# Fitting a helical minibinder to a bacterial acetyltransferase

This site asks a binder to cover exposed aromatic and methionine side chains while accommodating the acidic and basic residues that lie beside them. It spans strands, helices and loops of the bacterial [ribosomal protein bS18]-alanine N-acetyltransferase, and an 87-residue minibinder meets it with two helices.

Target sequence: MTQVKDLELRVLVPADAPDLAALEAAVFDNVWDEQRFFTLLGQGSFIAVGAFQGNALCGYITAYSMGGEAEIVNLAVRQDLRRQAVGGTMLNCFLDRCRMIGVGRVVLDVRRGNRPALALYARCGFMQVGLRKKYYADSGEDALILERFL

Starting binder sequence: MSEIQRRKQNWRKRVLRQMRRLFDALRKYGGDPSAEEKEEKIDKLEELLEELMEEERRHAEEEDEALIRRQERKLDEIEEEIDEVLA

Predicted complex (target, then binder):
């Protein structure tokens, strides 16, 4: 696995909403628009960590947090940079941020068949603690519930 | 942990789960013109939950039973509406 040089990680702020919305739209269909991200990035309950190559946002993690708990909503890496350790680097930075703000437990749901994401989360210390049957309506696919204590 | 703190922790877990449910549903229905009304309801419910989350942050240190009871009732109502929209 080749590592990306010059990768910078930081917490995203409201001024980052245009770049975040553009990257999310490039990776997923049917996503939040720029105004929604601007609002969310100004809230204390929303955490977003971004990976930058130069000044270009190339990956992110978004989560909601409350009362020592956090739930990852999304993790995305620009397609041309996948398998270059960007996901793991972002996830470790995100977990460090969670520790700094007092989060003791991080959870997420992931498609049962998403082997790359499962491998990434496992390498970063997440463990499966449950399953939600037929959670993803588009495919009928199960979701695995993953958890990490910090 | 006090009983009030245990109820607050459970309430927080419930809120985070509902936020996840709505986000996943928005991905399913967003951008589909035939589902525009459902998408608008999901957006409104997300905003209501986010308002609850910010209110709880402001009162996170308080052990006020009347407050947690009101928050539990508000969440019960929102969860019922979410179940109806996502049915």
């Amino acid at each position: 696995m080749t590592q990306v040089k010059d990768l910078e990680l930081r917490v995203l702020v409201p001024a980052d909403a245009p770049d975040l919305a553009a990257l999310e739209a490039a990776v997923f269909d049917n996503v939040w628009d720029e105004q929604r991200f601007f609002t969310l990035l100004g809230q204390g309950s929303f955490i977003a960590v971004g990976a930058f190559q130069g000044n270009a946002l190339c990956g992110y993690i978004t989560a909601y947090s409350m009362g020592g708990e956090a739930e990852i909503v999304n993790l995305a890496v620009r397609q041309d940079l996948r398998r270059q350790a960007v996901g793991g680097t972002m996830l470790n930075c995100f977990l460090d941020r969670c520790r700094m703000i007092g989060v003791g437990r991080v959870v997420l749901d992931v498609r049962r068949g998403n082997r790359p994401a499962l491998a990434l989360y496992a390498r970063c210390g997440f463990m499966q603690v449950g399953l939600r049957k037929k959670y993803y309506a588009d495919s009928g696919e199960d979701a695995l519930i993953l958890e990490r204590f910090l | 942990m006090s009983e009030i703190q245990r109820r607050k922790q459970n309430w927080r877990k419930r809120v985070l789960r509902q936020m996840r449910r709505l986000f996943d549903a928005l991905r399913k229905y967003g951008g589909d013109p035939s589902a525009e009304e459902k998408e608008e309801k999901i957006d409104k419910l997300e905003e209501l939950l986010e308002e609850l989350m910010e209110e709880e942050r402001r009162h996170a240190e308080e052990e006020d039973e009347a407050l947690i009871r009101r928050q539990e009732r508000k969440l019960d109502e929102i969860e019922e509406e979410i179940d109806e929209v996502l049915a």

Each step makes one or more mutations in the binder and compares the variant with the running best. All structures and outcomes here are model predictions, and none has been tested by experiment.

## 1. R21I

Binder Arg21, on helix 1, only grazes target Tyr135. Where R21I is made, predicted affinity drops sharply. No reliable bound arrangement emerges, and so marginal a contact does not explain the loss. The starting design remains the running best.

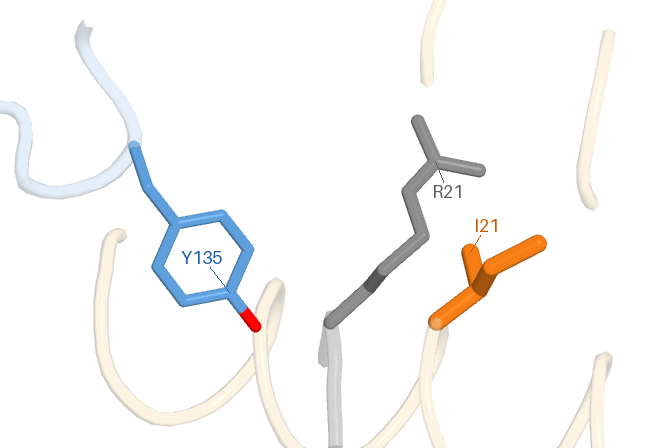
R21I beside target Tyr135, with the old side chain gray, the new one orange and target residues blue. Throughout, dashed lines are the polar contacts of just the one model drawn; only those that persist from model to model count as bonds in the text.

## 2. R12Q+R17K+F23T

On binder helix 1, Arg12 rests against target Met66 and Gly67, Arg17 against target Arg132, and Phe23 against target Trp32, Val73 and Asn74. With this variant, predicted affinity decreases relative to the running best, and the mutations are dropped.

Gln12 keeps its packing partners, but Lys17 and Thr23 make no lasting contact. Losing the aromatic ring is a plausible cause, although the three effects cannot be separated.

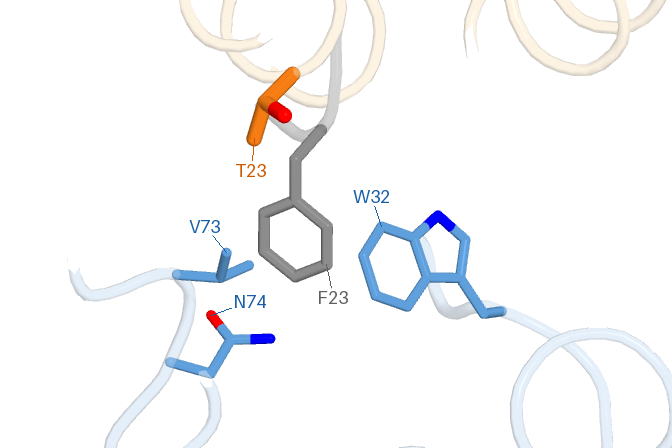
F23T with target Trp32, Val73 and Asn74.

## 3. E46M+E50A+M53A

On binder helix 2, Glu46 and Glu50 form salt bridges with target Arg36, and Glu50 also contacts target Leu40 and Tyr64. Binder Met53 lies against target Ser45, Tyr64 and Met66. The triple substitution reduces modelled affinity and is not kept.

Met46 meets target Arg36 and Leu40, while both alanines hardly reach the surface. The binder shifts and loses helix 1 contacts with target Met66 and Glu69, suggesting that helix 2 helps position its neighbor.

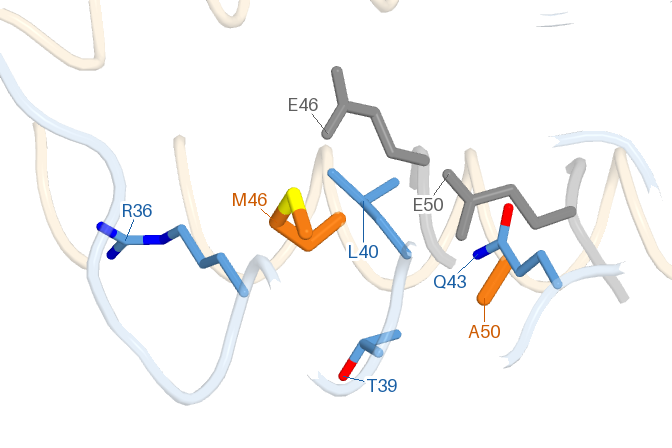
E46M+E50A with target Arg36, Thr39, Leu40 and Gln43, the old binder overlaid on the new pose.

## 4. K13R

Binder Lys13, on helix 1, touches target Glu69 and sits near the like charge of target Arg105. Once K13R is made, the binder is predicted to bind more tightly, and this becomes the running best.

Arg13 forms a salt bridge with Glu69 and packs against Arg105. Its broad guanidinium group probably reaches the carboxylate better, outweighing the nearby repulsion. Binder Leu16 also gains packing, although binder Glu50 loses its bonds to target Arg36 and Tyr64.

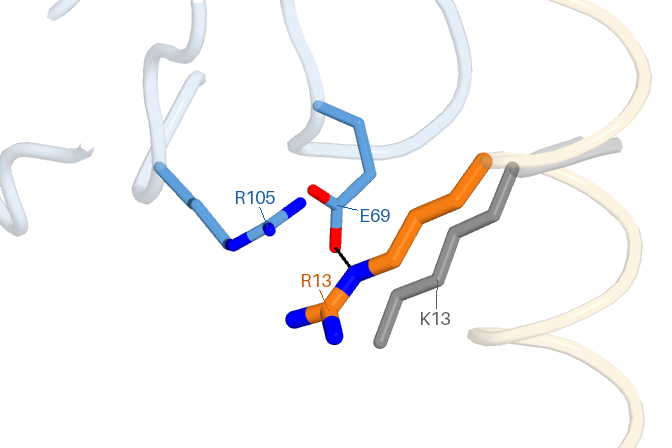
K13R with target Glu69 and Arg105.

## 5. M53A

Binder Met53 now lies against target Ser45 and Met66. M53A, compared with the running best, is predicted to reduce affinity greatly, so methionine stays. The variant has no convincing placement on the target, probably because a methyl group cannot span the gap from helix 2.

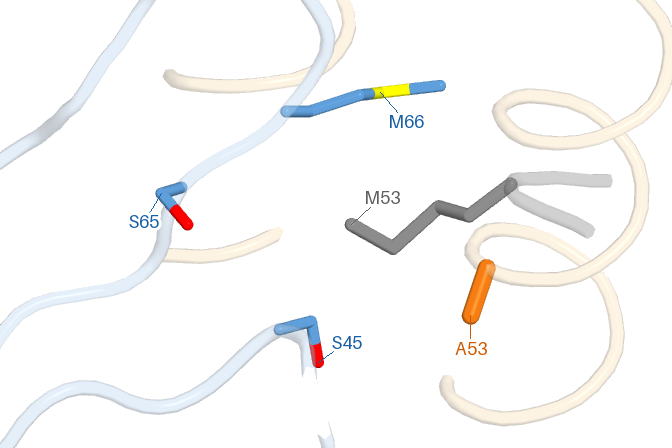
M53A overlaid on the earlier pose, with target Ser45, Ser65 and Met66.

## 6. E56M

Binder Glu56, on helix 2, leans on target Met66. Where E56M is made, computed affinity falls steeply, and glutamate is retained.

Met56 finds no stable partner, and binder Glu50 and Met53 both lose contact with target Ser45. A hydrophobic neighbor does not guarantee that a hydrophobic replacement will pack. The acid may help seat this end of the helix.

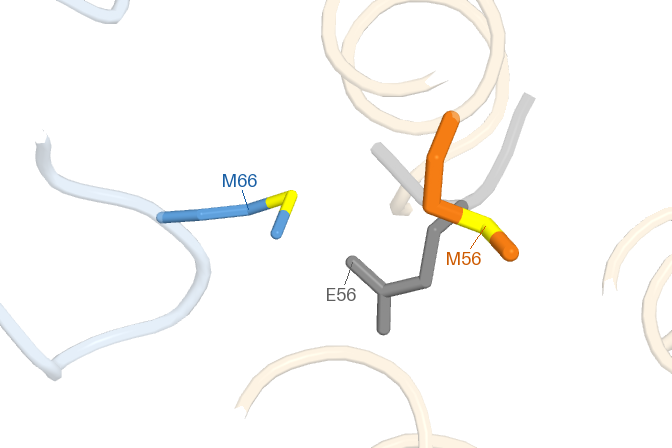
E56M with target Met66.

## 7. Q9A+R13P+L16I

On binder helix 1, Gln9 brushes target Glu69, Arg13 pairs with that same acid, and Leu16 nestles among target Tyr64, Ser65, Met66, Glu69 and Ala70. This variant's predicted affinity is far below that of the running best, and it is set aside.

No dependable complex is found. Proline removes the salt bridge and may distort the helix, while β-branched isoleucine may fit poorly, but no single mutation can be blamed.

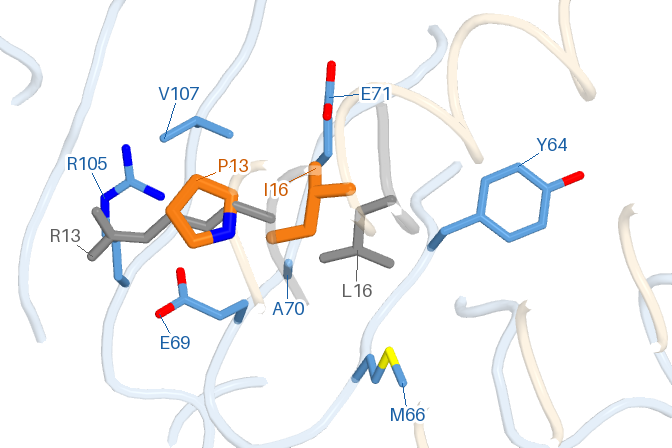
R13P+L16I overlaid on the earlier pose, with target residues including Tyr64, Met66, Glu69 and Arg105.

## 8. R20K

Binder Arg20, midway along helix 1, packs against target Glu71 and Val73, with a salt bridge to Glu71 and a hydrogen bond to the target's Ile72 backbone. The R20K substitution enhances predicted affinity and is carried forward.

Lys20 keeps the packing but neither polar bond, while binder Arg17 gains a backbone hydrogen bond to Glu71. The slimmer side chain may let the helix settle more comfortably against the strand.

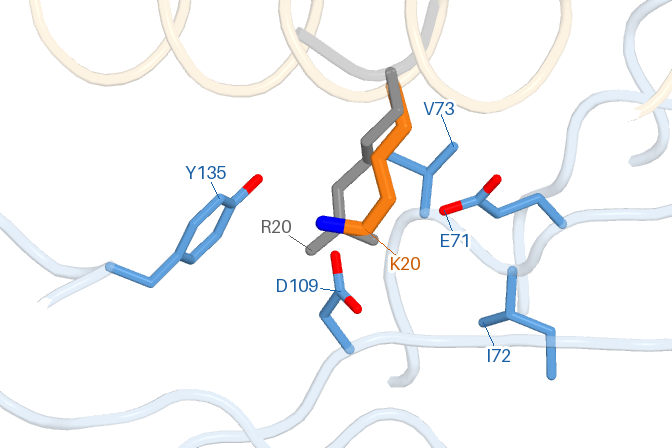
R20K with target Glu71, Ile72, Val73, Asp109 and Tyr135.

## 9. E56D

Binder Glu56 now makes only glancing contact with target Met66. With E56D in place, the binder is expected to bind about as before, and the running best keeps glutamate.

Asp56 packs against Met66. Taken with E56M, this suggests that an acidic or polar group matters more here than length.

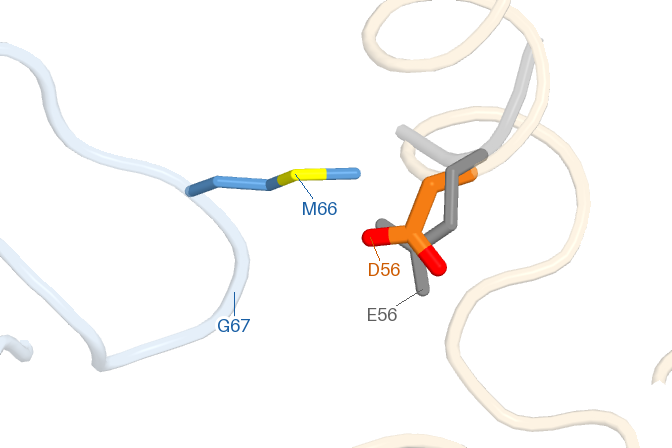
E56D with target Met66 and Gly67.

## 10. W11L+R17H+E50F

Binder Trp11 touches target Met66. Binder Arg17 lies against the similarly charged target Arg132, and binder Glu50 hydrogen-bonds to target Ser45. The combination, compared with the running best, is predicted to enhance affinity, and all three mutations are kept.

His17 retains the backbone bond to target Glu71, hydrogen-bonds to Arg132 and packs against target Tyr135. Phe50 meets target Gln43 and Tyr64, while Leu11 has no persistent contact. Exchanging repulsion for a hydrogen bond could explain the gain, but R17H is not tested alone.

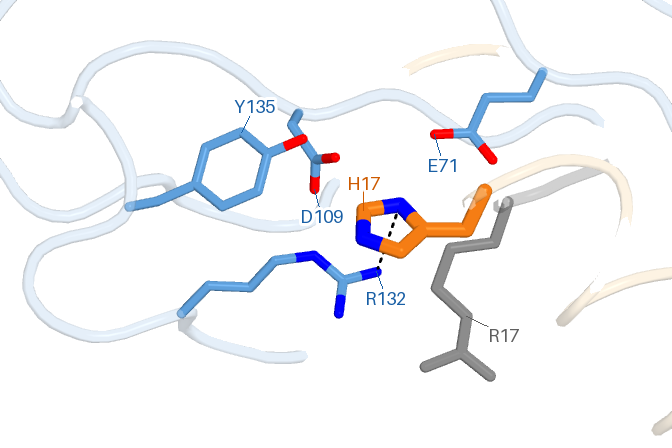
R17H with target Glu71, Asp109, Arg132 and Tyr135.

## 11. R12Q+D24S+M53G

Binder Arg12 lies along target Met66 and Gly67, bonding to the latter's backbone. Binder Asp24 skims target Val73, and binder Met53 covers Met66. For this variant, modelled affinity is greatly decreased relative to the running best, which stands.

The binder has no well-defined docking position. Altering two neighbors of Met66 together may be responsible, and glycine may also weaken helix 2.

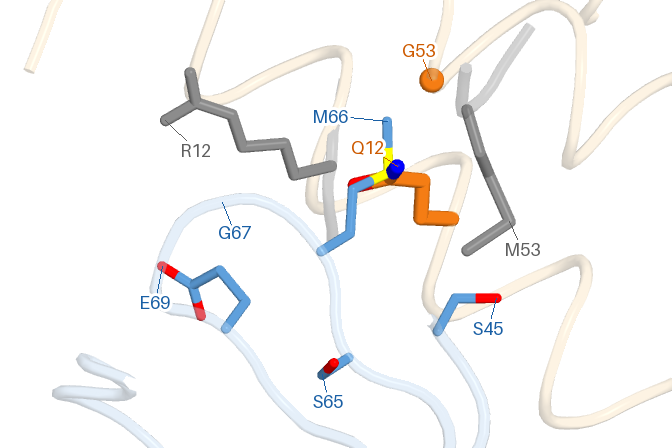
R12Q+M53G overlaid on the earlier pose, with target Ser45, Ser65, Met66, Gly67 and Glu69.

## 12. M53A

In the current design, binder Met53 packs only against target Met66. The M53A substitution sharply reduces predicted affinity and is rejected. As in step 5, no reliable complex emerges, so the intervening mutations apparently do not relieve the need for a long side chain here.

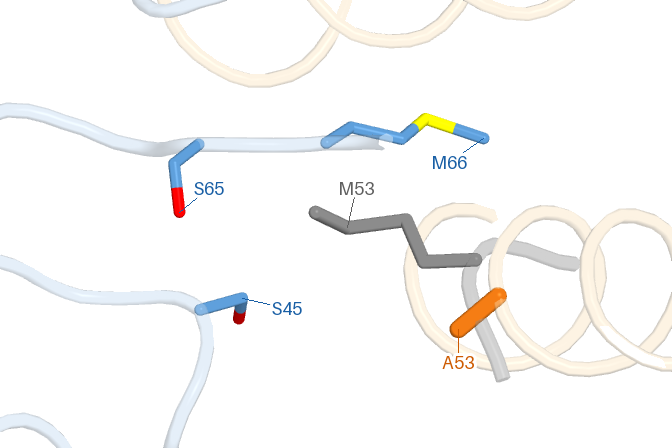
M53A superimposed on the earlier pose, beside target Ser45, Ser65 and Met66.

## 13. F50S

Binder Phe50, on helix 2, rests on target Gln43 and Tyr64. Once F50S is introduced, the binder is predicted to bind much as before, and the running best is unchanged.

Ser50 makes no sustained contact, so the ring's packing seems dispensable. The gain in step 10 therefore probably comes from the other mutations or from removing Glu50.

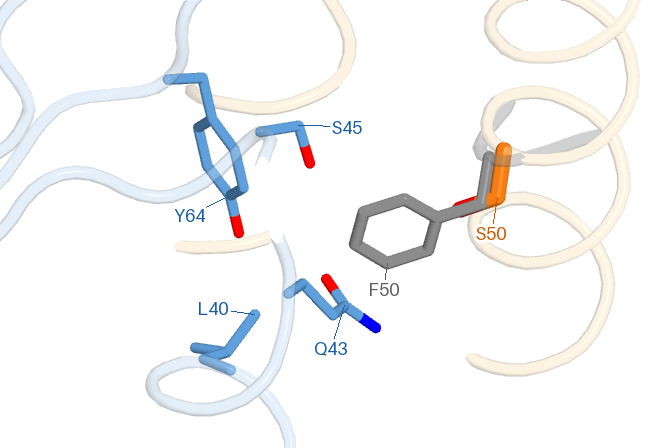
F50S with target Leu40, Gln43, Ser45 and Tyr64.

## 14. M53Q

Binder Met53 reaches from helix 2 to target Met66. M53Q, compared with the running best, is predicted to roughly preserve affinity, and methionine stays.

Gln53 still packs against Met66 and adds hydrogen bonds to target Ser45 and the target's Ser65 backbone. Since glutamine serves where alanine does not, reach appears more important than hydrophobicity. The new bonds may simply repay the cost of desolvating the amide.

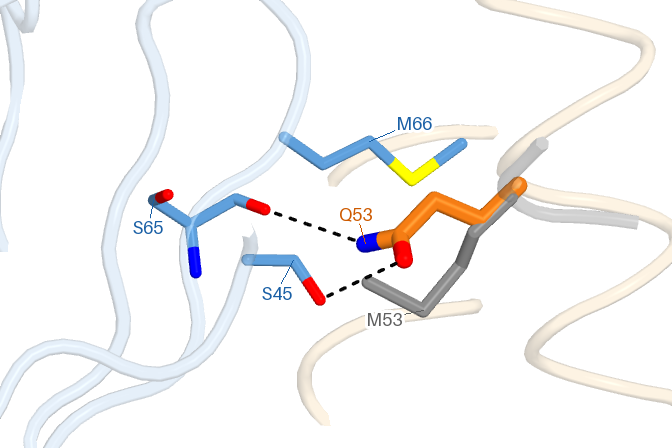
M53Q with target Ser45, Ser65 and Met66.

## 15. K20L

Binder Lys20 lies across target Glu71 and Val73. With K20L, affinity is predicted to be lower than for the running best, so lysine is retained.

Leu20 touches the same residues, so packing partners alone do not explain the loss. Lysine's charge probably suits the acidic surroundings even without a salt bridge, and comes with less bulk than arginine's.

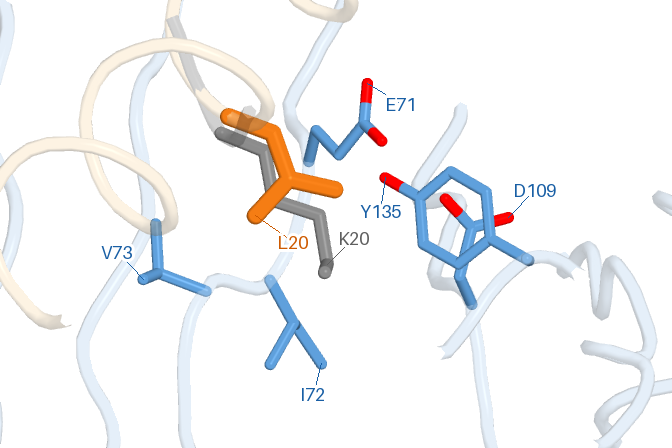
K20L with target Glu71, Ile72, Val73, Asp109 and Tyr135.

## 16. L26W

Binder Leu26, late in helix 1, sits against target Trp32 and Arg36. Where L26W is made, predicted affinity plunges, and the mutation is discarded.

Trp26 contacts target Asn30, Val31 and Trp32, but the binder moves, and its Arg13 leaves target Glu69 and Arg105. The bulky indole seems to fit only at the expense of contacts farther along the helix.

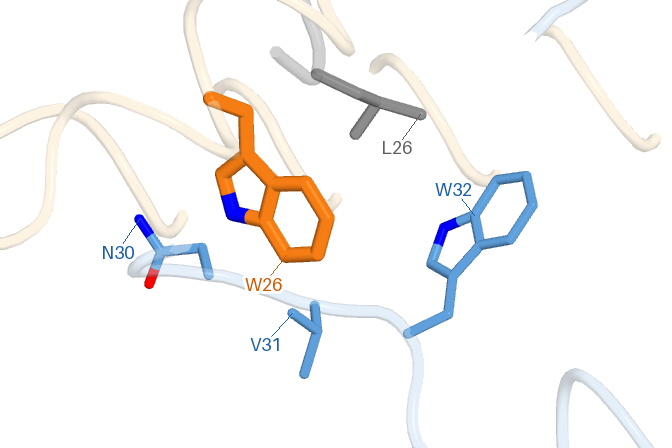
L26W with target Asn30, Val31 and Trp32, the old binder overlaid on the new pose.

## 17. R12M

Binder Arg12 packs along target Met66 and Gly67 and hydrogen-bonds to the Gly67 backbone. With R12M, computed affinity is greatly decreased relative to the running best, which keeps arginine.

No trustworthy bound structure results. Methionine offers a long chain but cannot donate a side-chain hydrogen bond, which suggests that arginine's charged, polar tip matters at this loop.

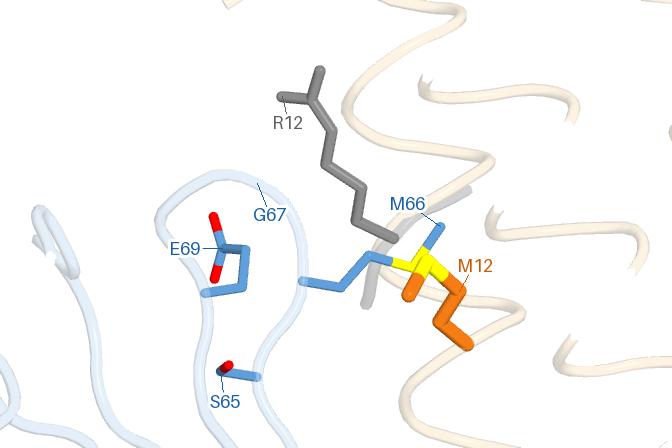
R12M overlaid on the earlier pose, with target Ser65, Met66, Gly67 and Glu69.

## 18. R12L+L16E+F23P

Binder Arg12 and Leu16 hold the region around target Met66, while binder Phe23 sits among target Trp32, Phe37, Leu40, Phe46, Tyr64 and Val73. The triple substitution severely reduces predicted affinity and is not kept.

The variant cannot be placed with confidence. Losing a hydrogen bond, burying an acid and putting proline in a helix could each contribute.

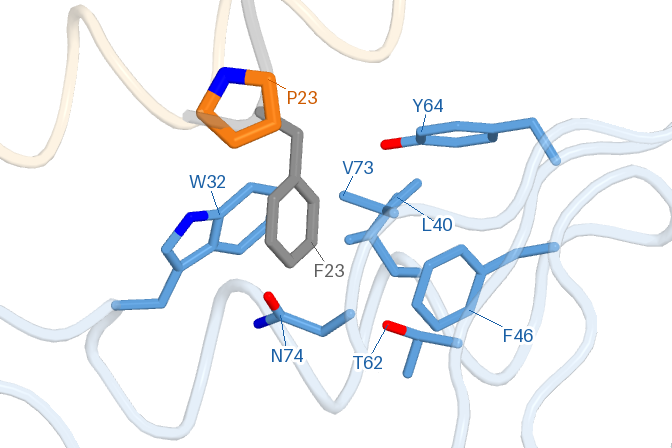
F23P overlaid on the earlier pose, with target residues including Trp32, Leu40, Phe46, Tyr64 and Val73.

## The best design and what the target favors

The best design overall is the step 10 variant, W11L+K13R+R17H+R20K+E50F relative to the start. It is predicted to bind far better than the starting design, and its interface is modelled with confidence.

Final binder sequence: MSEIQRRKQNLRRRVLHQMKRLFDALRKYGGDPSAEEKEEKIDKLEELLFELMEEERRHAEEEDEALIRRQERKLDEIEEEIDEVLA

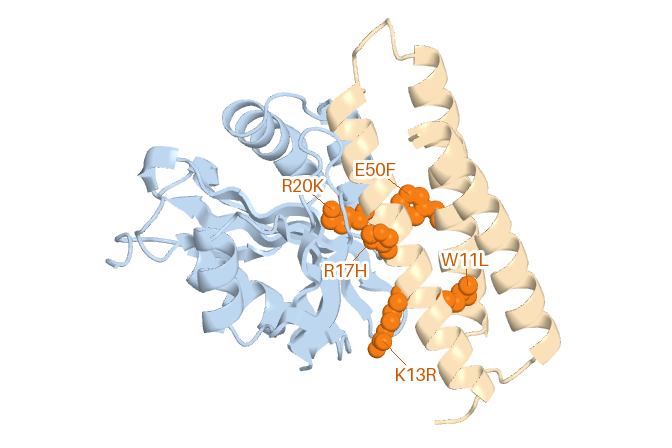
The final complex, with the target pale blue, the binder pale orange and side chains that differ from the start as orange spheres.

The predictions favor an interface carried mainly by binder helix 1. Its hydrophobic center places Leu16 by target Tyr64 and Met66, Phe23 in the aromatic-rich pocket, and Leu26 against target Trp32, although positions 16 and 23 are varied only in combinations. Around that center, the models favor specific polar residues: Arg12 at the target's Gly67 backbone, Arg13 at target Glu69, and lysine over arginine or leucine at position 20. His17 appears well matched to target Arg132, though its separate contribution is unknown.

On binder helix 2, the predictions favor methionine or glutamine at position 53, long enough to reach target Met66, and either acid at position 56. Position 50 accepts phenylalanine or serine. They disfavor a very small residue at 53, tryptophan at 26, methionine at 12 or 56, isoleucine at 21 and, on the evidence of combined mutations, proline within helix 1.